# An antibody Fv against a Phytophthora parasitica protein

The binder covers two helical stretches, adjoining strands and loops, and the C-terminal tail of its target, a DNA primase/nucleoside triphosphatase C-terminal domain-containing protein from Phytophthora parasitica. Nothing is measured here; all structures and binding effects are a model's predictions.

Target, possibly a single domain: MTTASNEGIVNYVNELKESGLNGIVHTESQGQYRVERDIMYQHYQRWCETAGEVPDKRSKFCEKLSKLDKRITFKRYKESGATPYGFFFPIDFNQV

Starting design: VH: DVQLQESGPSLVKPSQTLSLTCSVTGDSVTKRVWSWIRKFPGNRLEYMGFVGMSGFTLYNPSLKSRISITRDTSKNQYYLDLNSVTTEDTATYYCANGKGEYWGQGTLVTVSA VL: DIVLTQSPATLSVTPGNSVSLSCRASQSVGISLHWYQQKSHESPRLLIKYANQLESGIPSRFSGSGSGTDFTLSINSVETEDFGMYFCQQDSFWPITFGGGTKLEIK

Numbering runs sequentially along each chain. Binder residues are marked heavy-chain or light-chain; all others are the target's. Each mutant is made from, and compared with, the best design so far, called the incumbent.

## CDR-H3 and CDR-L1

Q: Heavy-chain Gly98 has no steady contact, and light-chain Ser32 hydrogen-bonds to Tyr33. Would isoleucine and alanine in their respective places impair recognition?

A: No, predicted recognition improves greatly, and this mutant becomes the incumbent. The isoleucine rests against Ser19, while the alanine only grazes Tyr33 and Ile91. Added packing may outweigh the lost hydrogen bond, though neither change is tested alone.

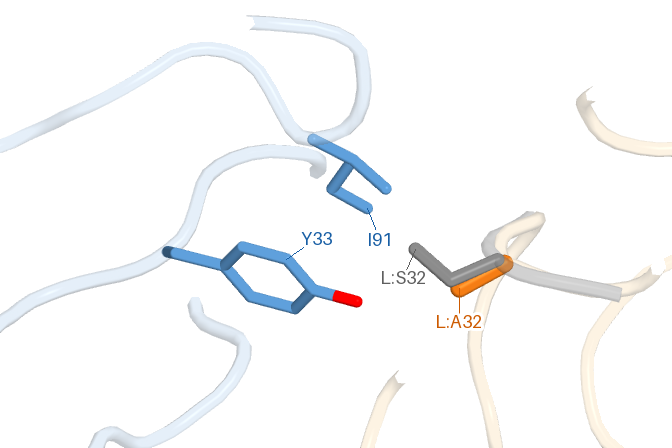
Alanine (orange) in place of light-chain Ser32 (gray), with target Tyr33 and Ile91 (blue). Each close-up shows one of several predicted models, with close polar atoms joined by dashes; the discussion ignores those that don't recur across predictions.

## CDR-H2 and surrounding loops

Q: Heavy-chain Ser54 hydrogen-bonds to Glu15 and Trp47 and touches Ala51; light-chain Asp91 grazes Asn22 and Asn94. How do proline and isoleucine, respectively, alter the interaction?

A: The predicted interaction is greatly diminished. The proline touches only Thr50, and the isoleucine remains peripheral. Proline cannot donate hydrogen bonds, and its rigidity may distort the loop.

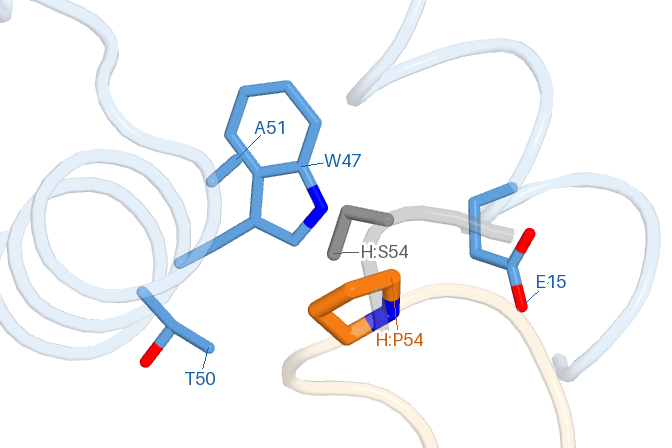
Proline in place of heavy-chain Ser54, with Glu15, Trp47, Thr50 and Ala51.

Q: Heavy-chain Leu58 brushes Asn22 and Gly23, as light-chain Val29 does Glu28 and Tyr33. Would tyrosine and methionine, respectively, leave binding unaffected?

A: No, predicted binding drops sharply. The tyrosine lies against Gly23, and the methionine adds no contact. Excess bulk is possible, but the contacts offer no clear explanation.

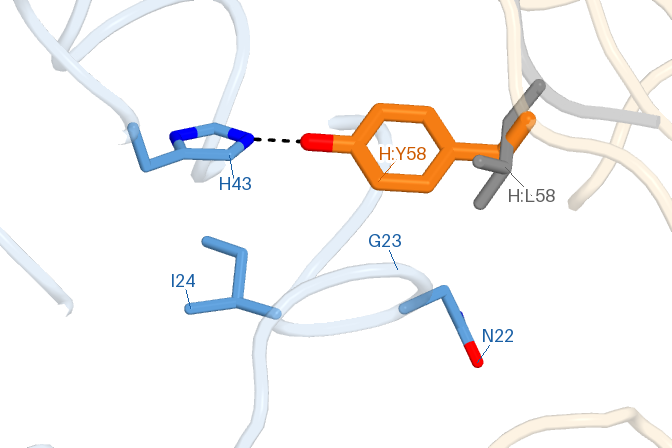
Tyrosine in place of heavy-chain Leu58, with Asn22, Gly23, Ile24 and His43.

Q: Heavy-chain Val33 contacts Glu18 and Ser19; heavy-chain Met53 lies along Asn14, Glu15 and Glu18. Is binding worse or better with threonine and lysine, respectively?

A: Worse, the model predicts. Both new side chains pack only against Glu18, which loses its salt bridge to heavy-chain Lys99. Reduced coverage of the helix may be responsible.

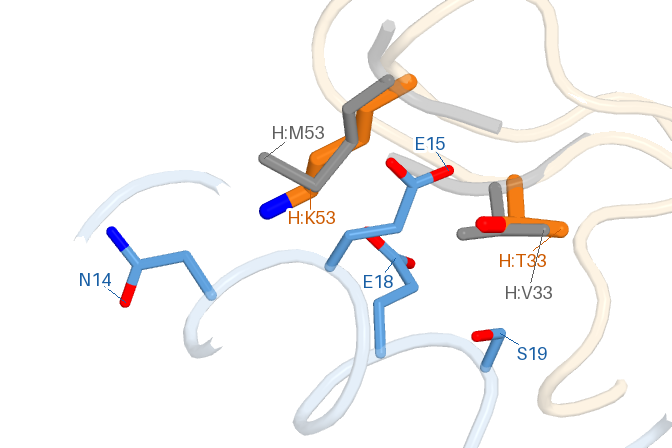
Threonine and lysine in place of heavy-chain Val33 and Met53, with target Asn14, Glu15, Glu18 and Ser19.

Q: Is threonine in place of heavy-chain Leu58, which skims Asn22 and Gly23, harmful or helpful to the complex?

A: Helpful, by prediction, and the change is carried forward. Threonine touches just as lightly, but heavy-chain Phe50 gains Ser19, and heavy-chain Phe56 gains His43 and Arg46. A smaller neighbour may let these rings settle.

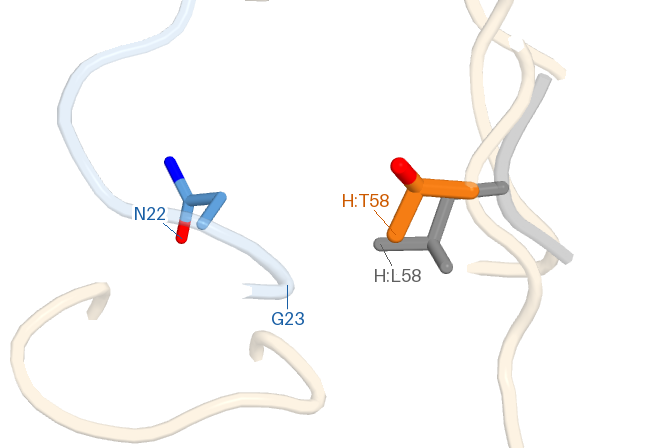
Threonine in place of heavy-chain Leu58, with Asn22 and Gly23.

Q: Heavy-chain Phe50 meets Ser19 and Asn22, and heavy-chain Gly52 just reaches Glu15. With histidine and arginine, respectively, does the binder hold on any differently?

A: Yes, its predicted hold is far weaker. The model cannot place it reliably, so its contacts are unknown. Arginine may not fit where glycine sits.

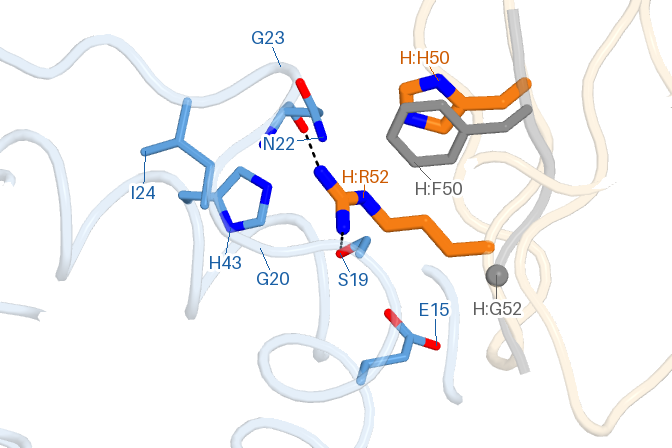
Histidine and arginine in place of heavy-chain Phe50 and Gly52, with target residues including Glu15, Ser19 and Asn22.

Q: Heavy-chain Met53 spans Asn14, Glu15 and Glu18, while light-chain Ile96 touches Asn22. Would histidine and serine, respectively, impair recognition?

A: Yes, predicted recognition is impaired. The histidine hydrogen-bonds to Glu18 but leaves Asn14, the serine makes no lasting contact, and the heavy-chain Lys99 salt bridge disappears. New polar contacts apparently fail to repay the lost packing.

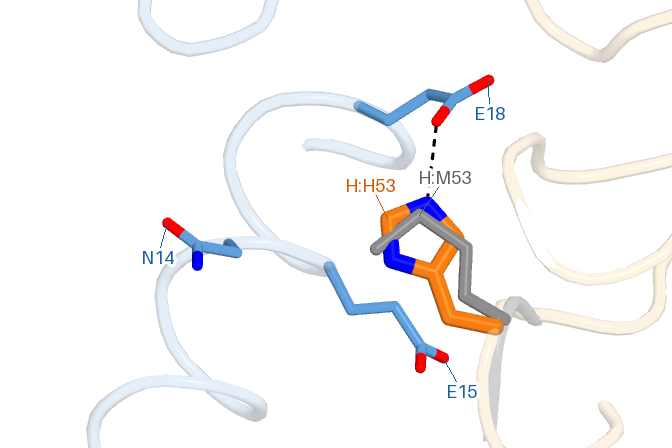
Histidine in place of heavy-chain Met53, with Asn14, Glu15 and Glu18.

## The target's tail

Q: How does leucine in place of light-chain Lys49, a framework residue grazing Gln95, alter the interaction?

A: The computed interaction is essentially unaltered, and the incumbent stays. Leucine makes no consistent contact, suggesting that this position contributes little.

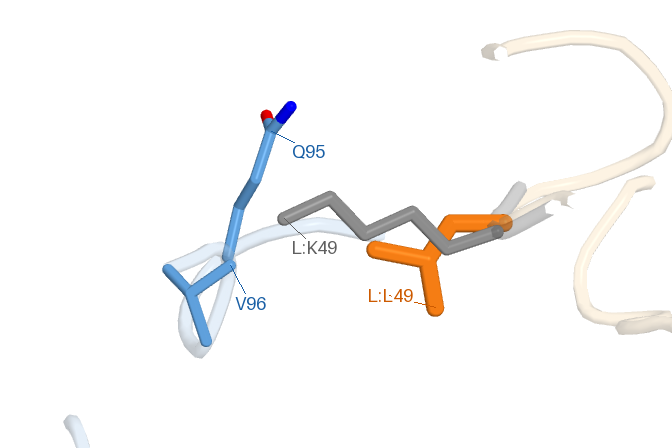
Leucine in place of light-chain Lys49, with Gln95 and Val96.

Q: Light-chain Tyr50 sits against Asp92 and Gln95 and hydrogen-bonds to Asn94. Would phenylalanine in its place leave binding unaffected?

A: Yes, predicted binding is about the same, so tyrosine stays. Phenylalanine loses the hydrogen bond, keeps the packing and adds Ile91. The hydroxyl therefore seems dispensable.

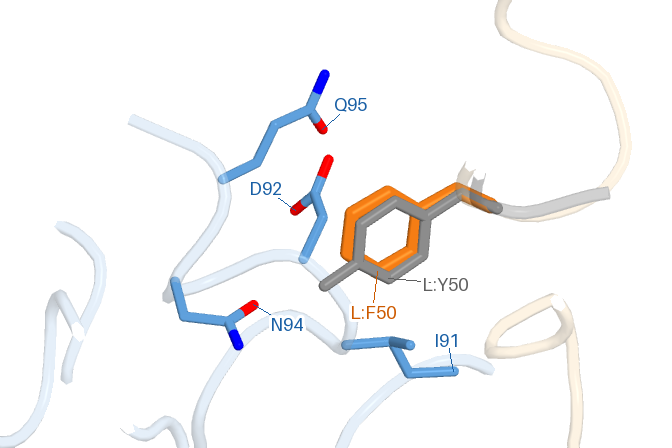
Phenylalanine in place of light-chain Tyr50, with Ile91, Asp92, Asn94 and Gln95.

## CDR-L3 and neighbouring loops

Q: Heavy-chain Phe56 nestles against His43, Arg46, Trp47 and Thr50; light-chain Asp91 skims Asn22, Tyr33 and Asn94. Is binding worse or better with aspartate and histidine, respectively?

A: Far worse, the model predicts, and no dependable binding arrangement emerges. Trading a well-packed ring for a small charged group is a plausible cause, although the histidine may contribute.

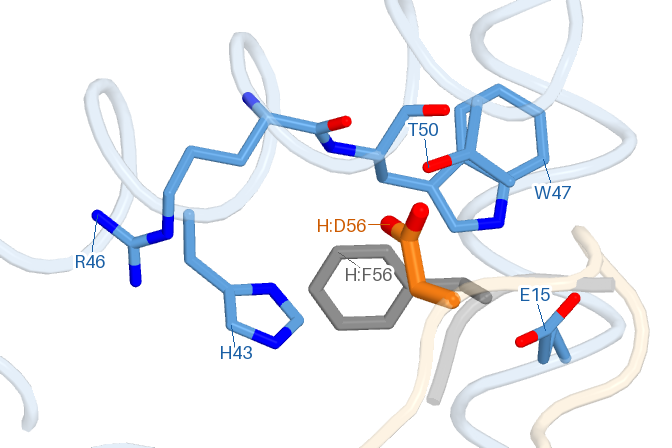
Aspartate in place of heavy-chain Phe56, overlaid on the earlier pose, with Glu15, His43, Arg46, Trp47 and Thr50.

Q: Light-chain Ala32 lightly touches Tyr33 and Ile91, as light-chain Asp91 does Asn22, Tyr33 and Asn94. Are proline and asparagine, respectively, harmful or helpful?

A: Helpful in the model, and both join the incumbent. The asparagine hydrogen-bonds to Asn22, the proline's contacts stay light, and light-chain Phe93 gains His26. A neutral amide may suit this spot better than a charge, and proline may steady its loop, but their effects cannot be separated.

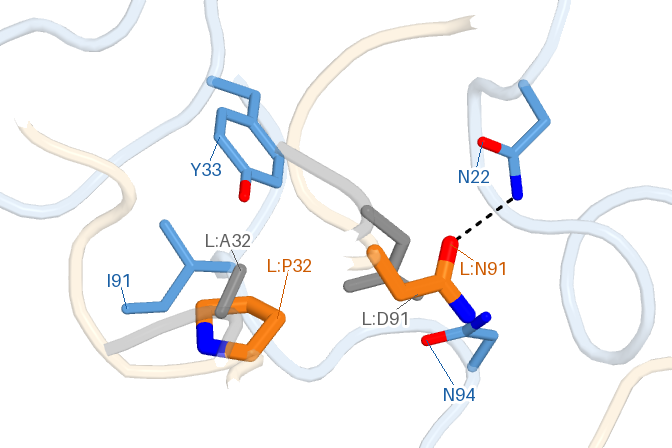
Proline and asparagine in place of light-chain Ala32 and Asp91, with target Asn22, Tyr33, Ile91 and Asn94.

## The target's helices

Q: Heavy-chain Met53 covers Asn14, Glu15 and Glu18; heavy-chain Ser54 hydrogen-bonds to Glu15 and Trp47. With tyrosine and alanine, respectively, does the binder hold on any differently?

A: Not really; the predicted hold is similar, and the incumbent stays. The tyrosine packs against Asn14 and Glu15 and hydrogen-bonds to Glu18, while the alanine still touches Trp47 and Ala51. The serine's hydrogen bonds and the heavy-chain Lys99 salt bridge vanish, so gains may offset losses.

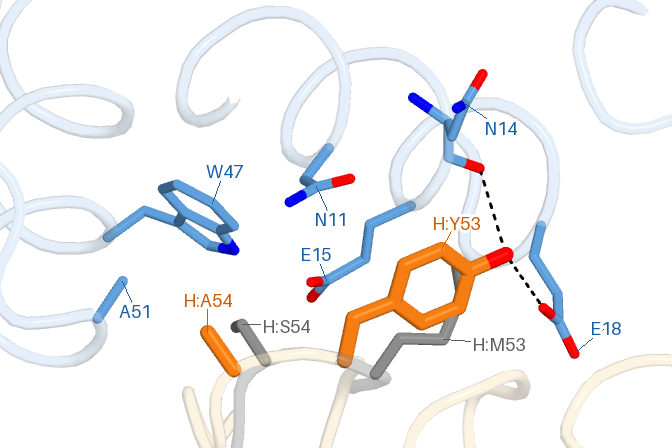
Tyrosine and alanine in place of heavy-chain Met53 and Ser54, with target residues including Glu15, Glu18 and Trp47.

Q: Would aspartate in place of heavy-chain Ser54, which contacts Glu15, Trp47 and Ala51, impair recognition?

A: Yes, predicted recognition is severely impaired. The binder shifts, leaving the aspartate without a steady partner. Since alanine is tolerated in the previous mutant, repulsion from Glu15 or poor fit seems likelier than lost hydrogen bonds alone.

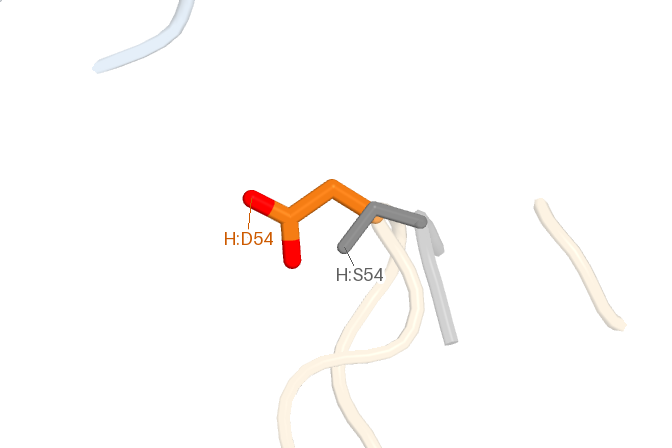
Aspartate in place of heavy-chain Ser54, with the earlier binder overlaid on the mutant's pose.

Q: Heavy-chain Phe50 contacts Ser19 and Asn22; heavy-chain Phe56 contacts His43, Arg46, Trp47 and Thr50. How do valine and leucine, respectively, alter the interaction?

A: The modelled interaction is greatly diminished. Leucine keeps the same partners, but valine loses touch, and heavy-chain Ser54 no longer bonds to Glu15. The smaller side chains probably fill the interface less well.

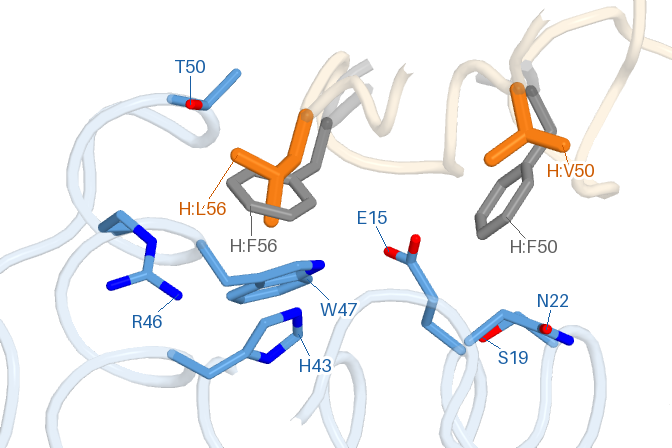
Valine and leucine in place of heavy-chain Phe50 and Phe56, with target residues including Ser19, Asn22, His43 and Trp47.

Q: Would histidine in place of heavy-chain Val33, which rests on Glu18 and Ser19, leave binding unaffected?

A: No, predicted binding drops. Histidine additionally reaches Glu15, but heavy-chain Met53 loses its backbone hydrogen bond there, and heavy-chain Ile98 leaves Ser19. The ring seems to displace its neighbours.

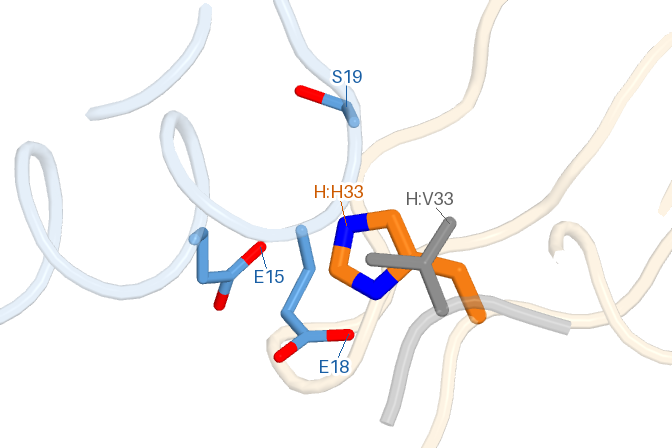
Histidine in place of heavy-chain Val33, with Glu15, Glu18 and Ser19.

Q: Is binding worse or better with tryptophan in place of heavy-chain Phe56, which lies against His43, Arg46, Trp47 and Thr50?

A: Far worse, by prediction. Tryptophan touches the same residues, so the contacts do not explain this. Its larger ring may fit awkwardly.

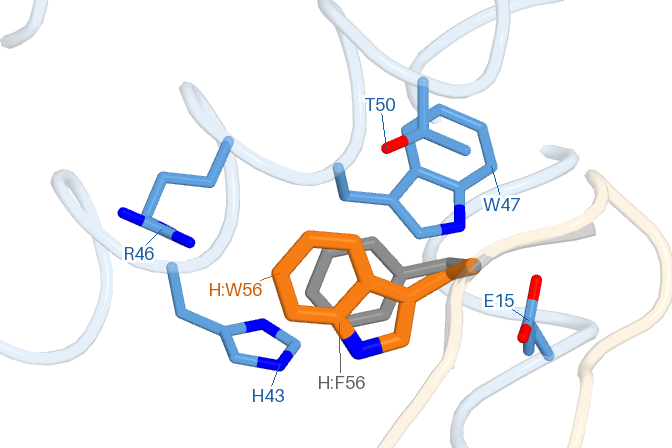
Tryptophan in place of heavy-chain Phe56, with Glu15, His43, Arg46, Trp47 and Thr50.

Q: Heavy-chain Met53 touches Asn14, Glu15 and Glu18, and heavy-chain Ile98 touches Ser19. Are aspartate and valine, respectively, harmful or helpful?

A: Very harmful, the model predicts. The aspartate keeps the backbone hydrogen bond but brings negative charge close to Glu15, while the valine merely brushes Glu18. Repulsion and lost packing probably both matter.

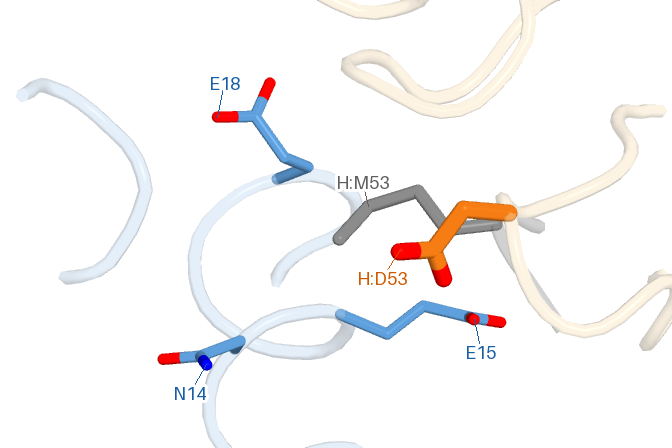
Aspartate in place of heavy-chain Met53, with Asn14, Glu15 and Glu18.

## The whole interface

The best design carries heavy-chain Thr58 and Ile98 with light-chain Pro32 and Asn91, and is predicted to bind far better than the start.

Final design: VH: DVQLQESGPSLVKPSQTLSLTCSVTGDSVTKRVWSWIRKFPGNRLEYMGFVGMSGFTTYNPSLKSRISITRDTSKNQYYLDLNSVTTEDTATYYCANIKGEYWGQGTLVTVSA VL: DIVLTQSPATLSVTPGNSVSLSCRASQSVGIPLHWYQQKSHESPRLLIKYANQLESGIPSRFSGSGSGTDFTLSINSVETEDFGMYFCQQNSFWPITFGGGTKLEIK

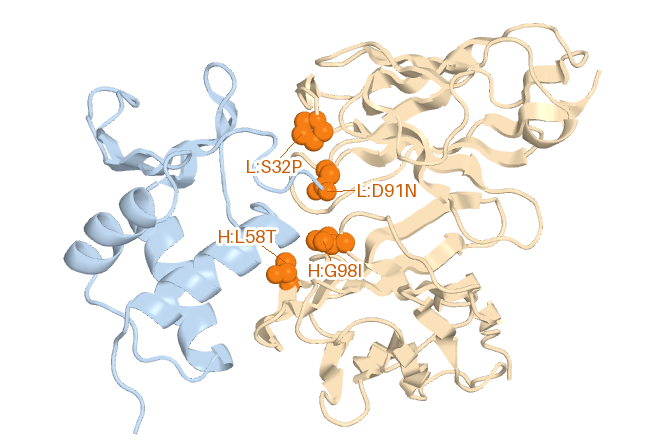
The final complex, with the target pale blue, the binder pale orange and changed side chains as orange spheres.

Against the target's helices, the predictions favor closely fitted nonpolar side chains: heavy-chain Val33, Phe50, Met53 and Ile98 along the target's Asn14 to Asn22 stretch, and heavy-chain Phe56 beside Trp47. They favor small, uncharged residues at heavy-chain positions 54 and 58. Heavy-chain Lys99 pairs with Glu18, though it is never changed directly.

Elsewhere, the favored design has a neutral amide at light-chain position 91 facing Asn22, together with light-chain Pro32, and a ring at light-chain position 50 against the tail. Light-chain Ser92, Phe93 and Trp94 add contacts but remain untested.

The predictions argue against acidic residues near Glu15, extra bulk at heavy-chain positions 33 and 56 and, less certainly, large residues at heavy-chain positions 52 and 58 or loss of either heavy-chain phenylalanine at the interface.